User: The target is a putative pre-16S rRNA nuclease from Verrucomicrobiales: MSDWIKAMGMDYGAARIGLAVSDDIGLLAHPLETVSAADPDRAAGRIAELVRERKTEDLVVGLPLHMDGGEGDAVTAVRRFVERLRPLLPAGVRVHERDERHSTRDAMAKLHAAGRTTKNTRKIIDQAAAVEILQGWLDQRAGG

The starting binder is an antibody Fv: VH: EVQLVESGGGLVKPGGSLKLSCAASGFNFILYSMSWVRQTPEKRLEWVAMIQALINRTYYPDSVKGRFTISRDNAKNTLYLQMSSLRSEDTAMYYCARLKINAGFDYWGQGTLVTVSS VL: DIQMTQSPASQSASLGESVTITCLASQTIRRALAWYQQKPGKSPQLLIYAASNLLDGVPSRFSGSGSGTKFSFKISSLQAEDFVSYYCQQLYTIPTTFGGGTKLEIK

Backbone model:
Amino acid sequence: MSDWIKAMGMDYGAARIGLAVSDDIGLLAHPLETVSAADPDRAAGRIAELVRERKTEDLVVGLPLHMDGGEGDAVTAVRRFVERLRPLLPAGVRVHERDERHSTRDAMAKLHAAGRTTKNTRKIIDQAAAVEILQGWLDQRAGG
Amino acid sequence: EVQLVESGGGLVKPGGSLKLSCAASGFNFILYSMSWVRQTPEKRLEWVAMIQALINRTYYPDSVKGRFTISRDNAKNTLYLQMSSLRSEDTAMYYCARLKINAGFDYWGQGTLVTVSS
Amino acid sequence: DIQMTQSPASQSASLGESVTITCLASQTIRRALAWYQQKPGKSPQLLIYAASNLLDGVPSRFSGSGSGTKFSFKISSLQAEDFVSYYCQQLYTIPTTFGGGTKLEIK
């Protein structure tokens, strides 16, 4: 059994993909990177590279359900991207889907409350959403 | 060069309030979880608040929960600690600290002294 | 909450000697332990994280070991500047907690 938790969070979008990582003990999620999604193959390659470099064991992917819990085009797009990514991932990496119905909106509210004003706001929002997704997964694993 | 500079400490009566500030520079502040840690006159270290990067979840020990509020202003690169219902046992040097991924607090300010007495 | 019991509270030693400081956790913290040095009148400085990893720039005479509940911090070949205070901290659960400290004094 590993003494470490090596997890990555992903907030997929058609333009950009936000990424987060756990600390090695699984206490807090941290922002990692925003990847352009303009070229899906290049994006999948970059994410697979990060997974290898950080020795990620669990990839947690936000699932953008409708507020009533239904699935739409956004969910289909996420799953299509995950299927593009999956063959590039190291053997043994587990992919988890996580309900993110409030994640981006929560991240926007939290960033706004903290006084965000720079031109890089969109990249930060994408990473914040990924942090929310991953932190929720970490909390459930820790029983907290 | 990473710098953290606290201010706002002083003498306050029990039951009073005080707001501490920590000016951060030399790193991309918004990407880091930040914390307040205090050191009592007996030299004991006690963590008192943490705010998570980007999503701004806040965490407190029971000793200050409900009385202290950590917040940040990312546009001003400033961390805050609003303290209320202060007690004599809150007397301490208050440090601002940056959380290093997988480590501990890798940078600390010089501290600001809070004295709670009649 | 996880209590950290640090011992000894104070230790006398001579230049060139080695000392070991111990922290015991009230329950397992895996390897989520940090060690700090604090010089008089200064804030703490992180030396070791994840029980055994030295921060860049920390002299190699400092070392850390342990996992689970028992952790050790060792200074080999003590230098004059090492006679200051040391603290451990667990970062496994919130609230994160510190040991009571060890003051190292020159004999």

Where does it sit?

Advisor: It covers the target loop carrying Ile25, Leu27 and Leu28, the strand from Ala29 to Pro31, and the helix face from Ile124 to Asp139. Binder residues are marked VH or VL, and numbering is sequential along each chain. All structures and outcomes here are predictions, untested by experiment.

User: Tag VH A103L + VL I94L as better, worse or tie. VH Ala103 has no lasting contact, and VL Ile94 rests on target Leu27.

Advisor: Better, as predicted binding goes, so this becomes the reference. VL Leu94 still meets Leu27, while VH Leu103 finds no stable partner. Leucine may fit that hydrophobic spot more comfortably, but this design cannot separate the edits.

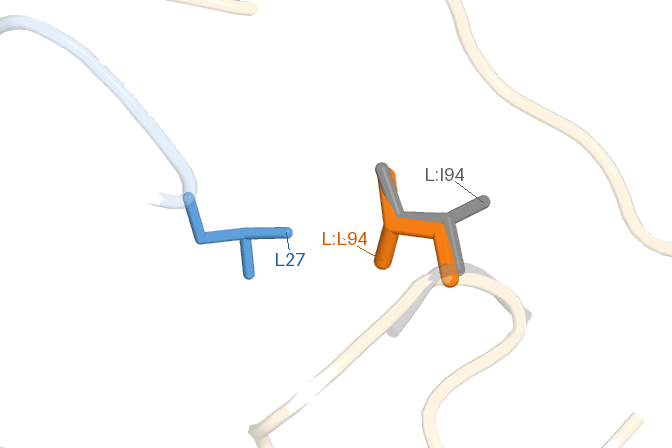
VL I94L beside target Leu27, with the old side chain gray, the new one orange and target residues blue. Throughout, dashed lines are the polar contacts of just the one model drawn; the discussion ignores those that don't recur across predictions.

User: Would VH N102R + VL Y92L tighten or loosen the grip? VH Asn102 has no firm contact in this reference, and VL Tyr92 grazes target Ile25 and Leu27.

Advisor: Loosen it greatly, the predictions say. VH Arg102 lies against target Asp24 and VL Leu92 against Ile25, contacts that don't explain the loss. Neither edit is kept.

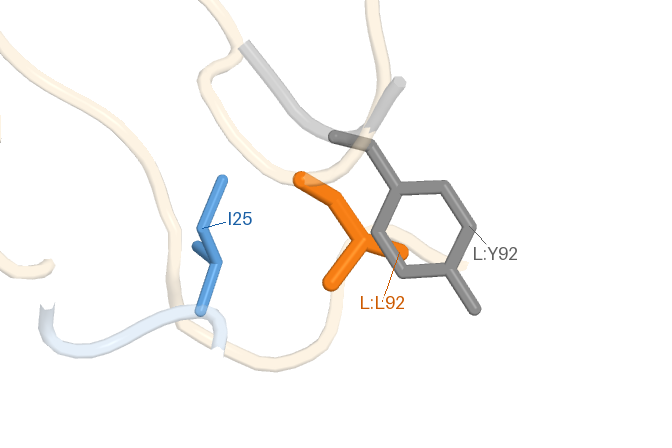
VL Y92L beside target Ile25.

User: Would VH L54F strengthen the grip? Leu54, in CDR-H2, nestles against target Pro31, Gln127 and Ala128.

Advisor: No, it sharply weakens the predicted grip, so leucine stays. The binder can no longer be placed reliably. Perhaps the pocket is closely matched to leucine and cannot take a rigid ring.

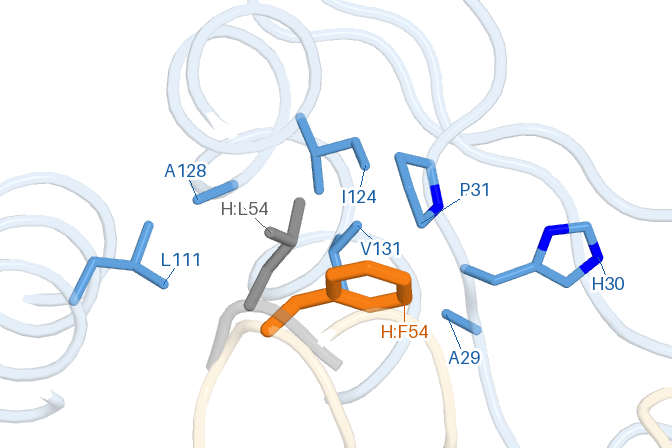
VH L54F among target residues including Pro31, Leu111 and Ala128.

User: Any binding benefit from VH I101P + VH N102G? In CDR-H3, Ile101 leans on target His30, and Asn102 has no regular partner.

Advisor: None. The pair is a predicted liability and is dropped. VH Pro101 keeps the His30 contact, and VH Gly102 skims target Asp23 and Asp24. Proline restricts the backbone and glycine frees it, so the loop's preferred shape may change.

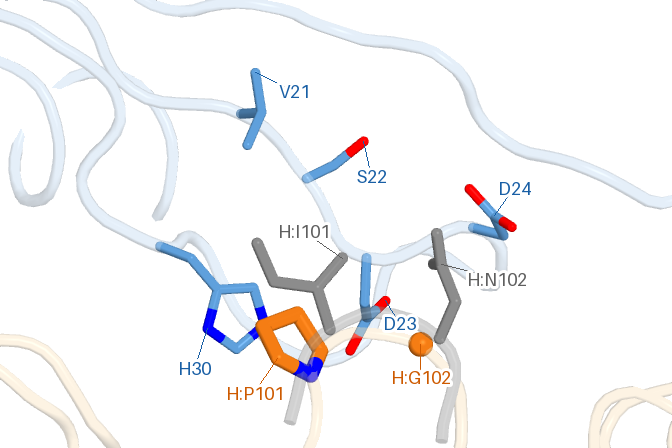
VH I101P + VH N102G near target Asp23, Asp24 and His30.

User: How does VL L91T compare with the reference in affinity? Leu91, in CDR-L3, only brushes target Ile25 and Leu27.

Advisor: It is predicted to outperform the reference, and replaces it. VL Thr91 still brushes Ile25, and VH Leu103 now reaches Leu27, though VL Arg30 leaves target Asp3 and VL Ala32 leaves Ile25. The smaller side chain may let neighboring loops settle differently.

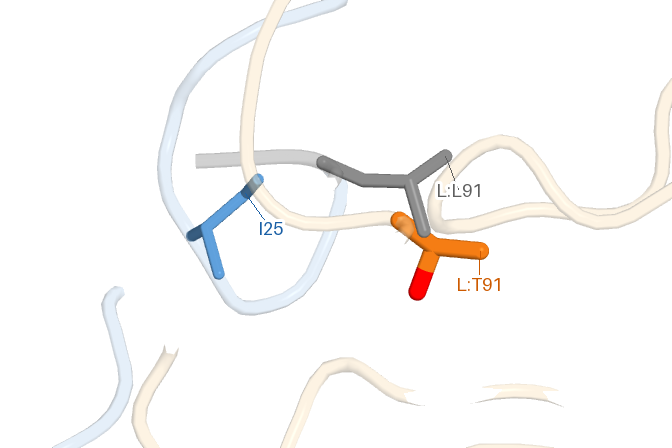
VL L91T beside target Ile25.

User: What happens to binding with VH I30E? Ile30, in CDR-H1, touches target Leu111, Thr117 and Ile124.

Advisor: Predicted binding likely stays put, and the reference stands. VH Glu30 keeps Ile124 and forms a salt bridge with target Arg116, but VH Asn56, Asn74 and Asn102 lose hydrogen bonds to the target backbone. Gains and losses may cancel.

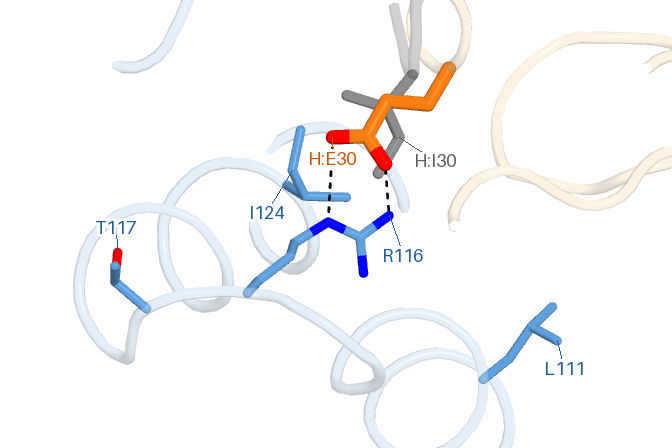
VH I30E with target Leu111, Arg116, Thr117 and Ile124.

User: Better, worse or tie for VH I55R? Ile55, in CDR-H2, lies along the target helix at Val131, Glu132 and Gln135.

Advisor: Worse, by a wide computed margin, so isoleucine stays. VH Arg55 forms salt bridges with target Glu132 and Asp139, but the binder shifts. VH Gln52 loses its hydrogen bond to target Ala29, and VH Leu54 leaves Pro31 and Gln127. The new charge pairs apparently cannot repay that disrupted fit.

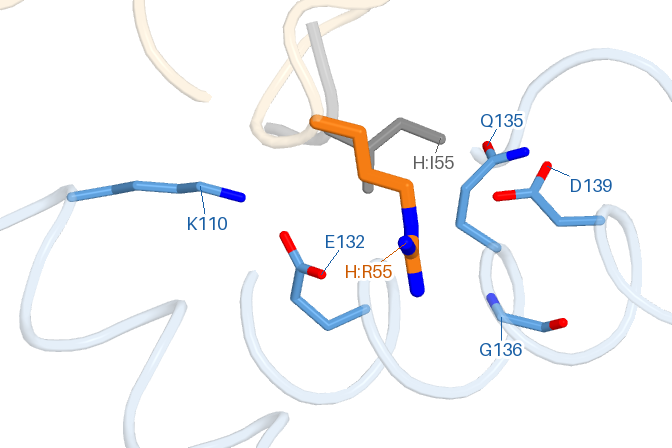
VH I55R near target Glu132, Gln135 and Asp139, with the old binder laid onto the new pose.

User: Would reverting with VH L103A tighten or loosen the grip? Leu103, in CDR-H3, currently contacts target Leu27.

Advisor: Neither, likely. Modelled binding is about the same, and the reference keeps leucine. VH Ala103 loses the contact, while VH Asn102 picks up target Asp23. This suggests that VL I94L mattered more in their joint gain, although the background has since changed.

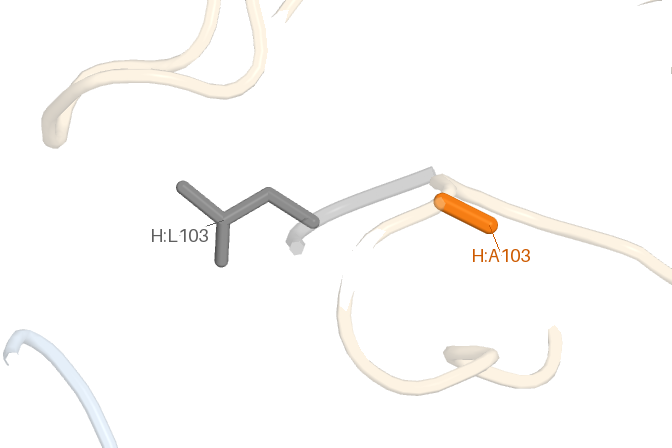
VH L103A, with the old binder laid onto the new pose and no target residue close enough to draw.

User: Would VH L31M + VH Y59V strengthen the hold? VH Leu31 meets target Pro31 and Ile124, and VH Tyr59 covers target Leu28.

Advisor: No, predicted binding stays roughly where it was, and neither edit is adopted. VH Met31 retains Pro31, while VH Val59 loses touch with Leu28. Other contacts rearrange, with VH Ala53 reaching Pro31 and VH Ile55 reaching target Met108, which may compensate.

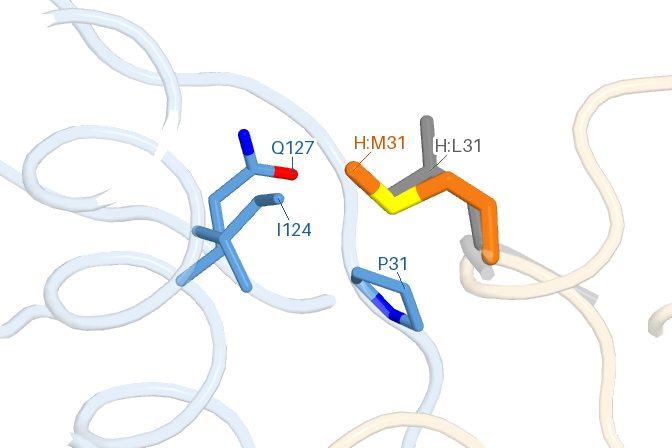
VH L31M with target Pro31, Ile124 and Gln127.

User: Any benefit from VH L54V, which shortens the side chain facing target Pro31, Gln127 and Ala128?

Advisor: None. It is a computed liability, so leucine remains. Of those partners VH Val54 keeps only Ala128, and neighboring VH Ile55 loses target Val131. Valine seems too short for a pocket where phenylalanine seems too bulky.

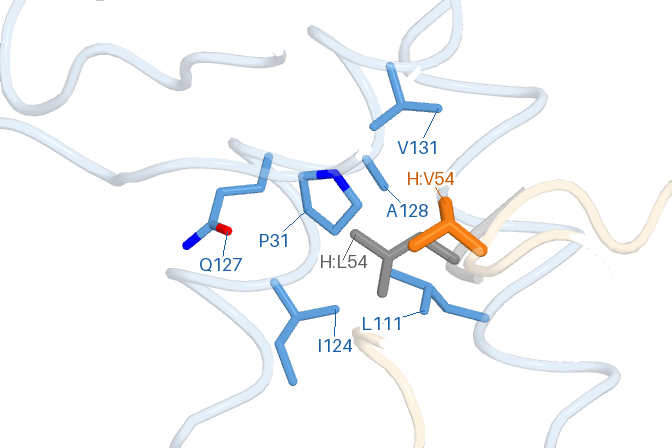
VH L54V among target residues including Pro31, Gln127 and Ala128.

User: How does VH L54Y + VH R57S compare with the reference? VH Leu54 fills that same pocket, and VH Arg57 forms a salt bridge with target Asp139 while sitting near the like-charged Lys110.

Advisor: It falls far short in predicted affinity and is set aside. No trustworthy binding pose emerges. Another ring at VH position 54 may crowd the pocket, but removing the salt bridge could also contribute.

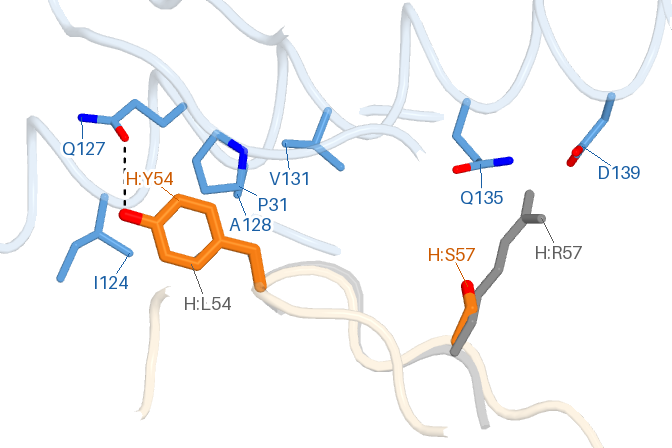
VH L54Y + VH R57S near target Pro31, Gln127, Ala128 and Asp139.

User: What happens with VH L99I + VL R31T? VH Leu99 lightly touches target Leu28 and His30, and VL Arg31 lies against target Trp4.

Advisor: Binding is expected to go down, so the reference is unchanged. Neither new residue holds a contact, and VH Ile30 loses target Leu111. Threonine may lack arginine's reach to the tryptophan ring, though either edit could be responsible.

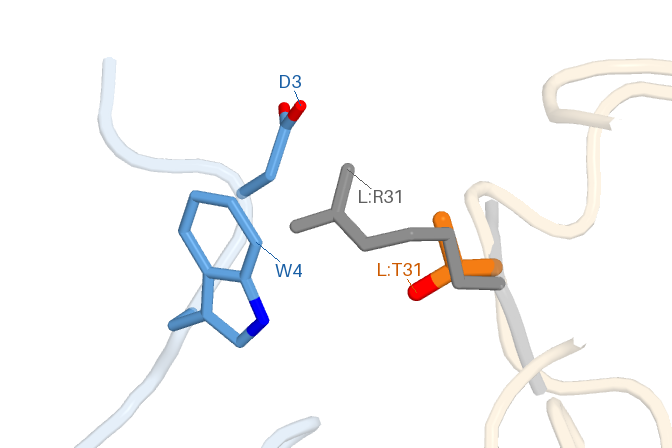
VL R31T beside target Asp3 and Trp4.

User: Tag VL T93S + VL P95S as better, worse or tie. In CDR-L3, Thr93 grazes target Leu27, and Pro95 has no persistent contact.

Advisor: Better in the predictions, making this the reference. VL Ser93 still grazes Leu27, and VL Ser95 has no steady partner. Elsewhere, VH Gln52, Ala53 and Ile101 gain packing against target Leu28, Pro31 and Val21 respectively, while VH Ile101 leaves Asp23 and VH Asn102 leaves Asp24. A more pliable CDR-L3 may help VH seat itself, but neither edit can be credited alone.

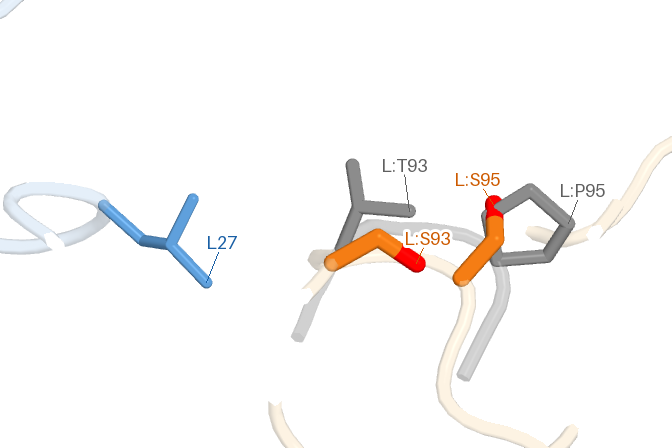
VL T93S + VL P95S near target Leu27.

User: Would VH Q52Y + VL R31L tighten or loosen the grip? VH Gln52 touches target Leu28 and hydrogen-bonds to Gln135 and the Ala29 backbone, while VL Arg31 rests on target Trp4.

Advisor: Loosen it severely, according to the predictions, so both edits are dropped. The pose is too uncertain to read contacts from. Tyrosine probably cannot reproduce glutamine's bridge between strand and helix, and replacing VL Arg31 may add to the cost.

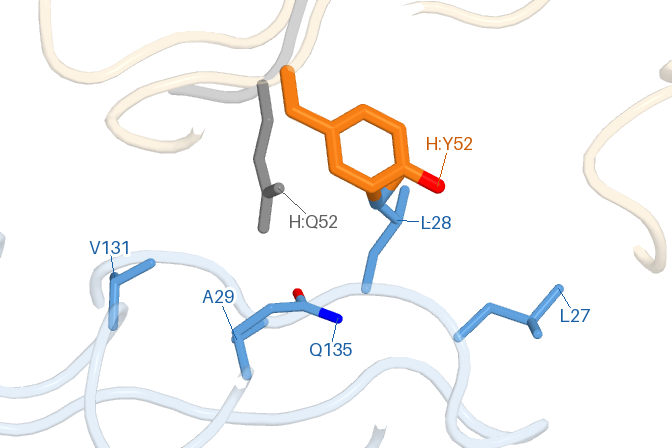
VH Q52Y among target residues including Leu28, Ala29 and Gln135.

User: Which design is best overall?

Advisor: The one carrying VH A103L + VL L91T + VL T93S + VL I94L + VL P95S. It is predicted to bind far better than the start, with a confidently modelled interface.

Its sequence is: VH: EVQLVESGGGLVKPGGSLKLSCAASGFNFILYSMSWVRQTPEKRLEWVAMIQALINRTYYPDSVKGRFTISRDNAKNTLYLQMSSLRSEDTAMYYCARLKINLGFDYWGQGTLVTVSS VL: DIQMTQSPASQSASLGESVTITCLASQTIRRALAWYQQKPGKSPQLLIYAASNLLDGVPSRFSGSGSGTKFSFKISSLQAEDFVSYYCQQTYSLSTTFGGGTKLEIK

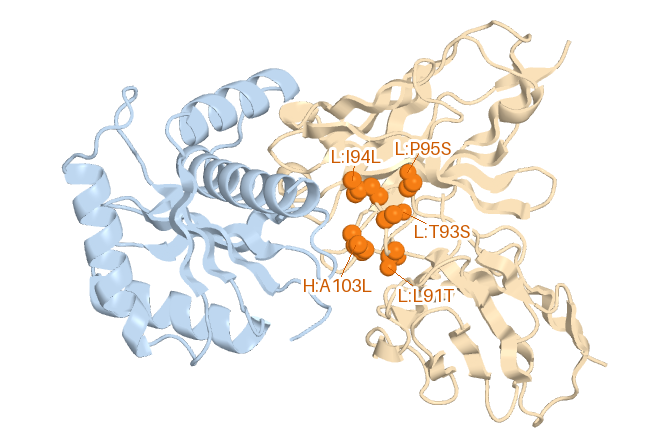
The whole final complex, with the target pale blue, the binder pale orange and side chains that differ from the start as orange spheres.

User: What does this target want from a binder?

Advisor: The predictions favor a closely fitted CDR-H2. That means glutamine at VH 52 to hydrogen-bond with target Ala29 and Gln135, leucine at VH 54 between Pro31 and the helix, and hydrophobic isoleucine at VH 55 against Val131. They also favor keeping VH Arg57 by target Asp139, VH Ile101 on His30 and VL Arg31 on Trp4, though that evidence comes from paired edits.

Every predicted gain includes a CDR-L3 edit, near target Ile25 and Leu27. The favored combination is leucine at VL 94 with small polar residues at VL 91, 93 and 95, which may act indirectly. VH 30, 31, 59 and 103 tolerate the replacements tried.

The predictions argue against rings or a shorter side chain at VH 54, against tyrosine at VH 52 or a proline-glycine pair in CDR-H3 in the combinations tried, and against trading snug packing along the helix for extra salt bridges.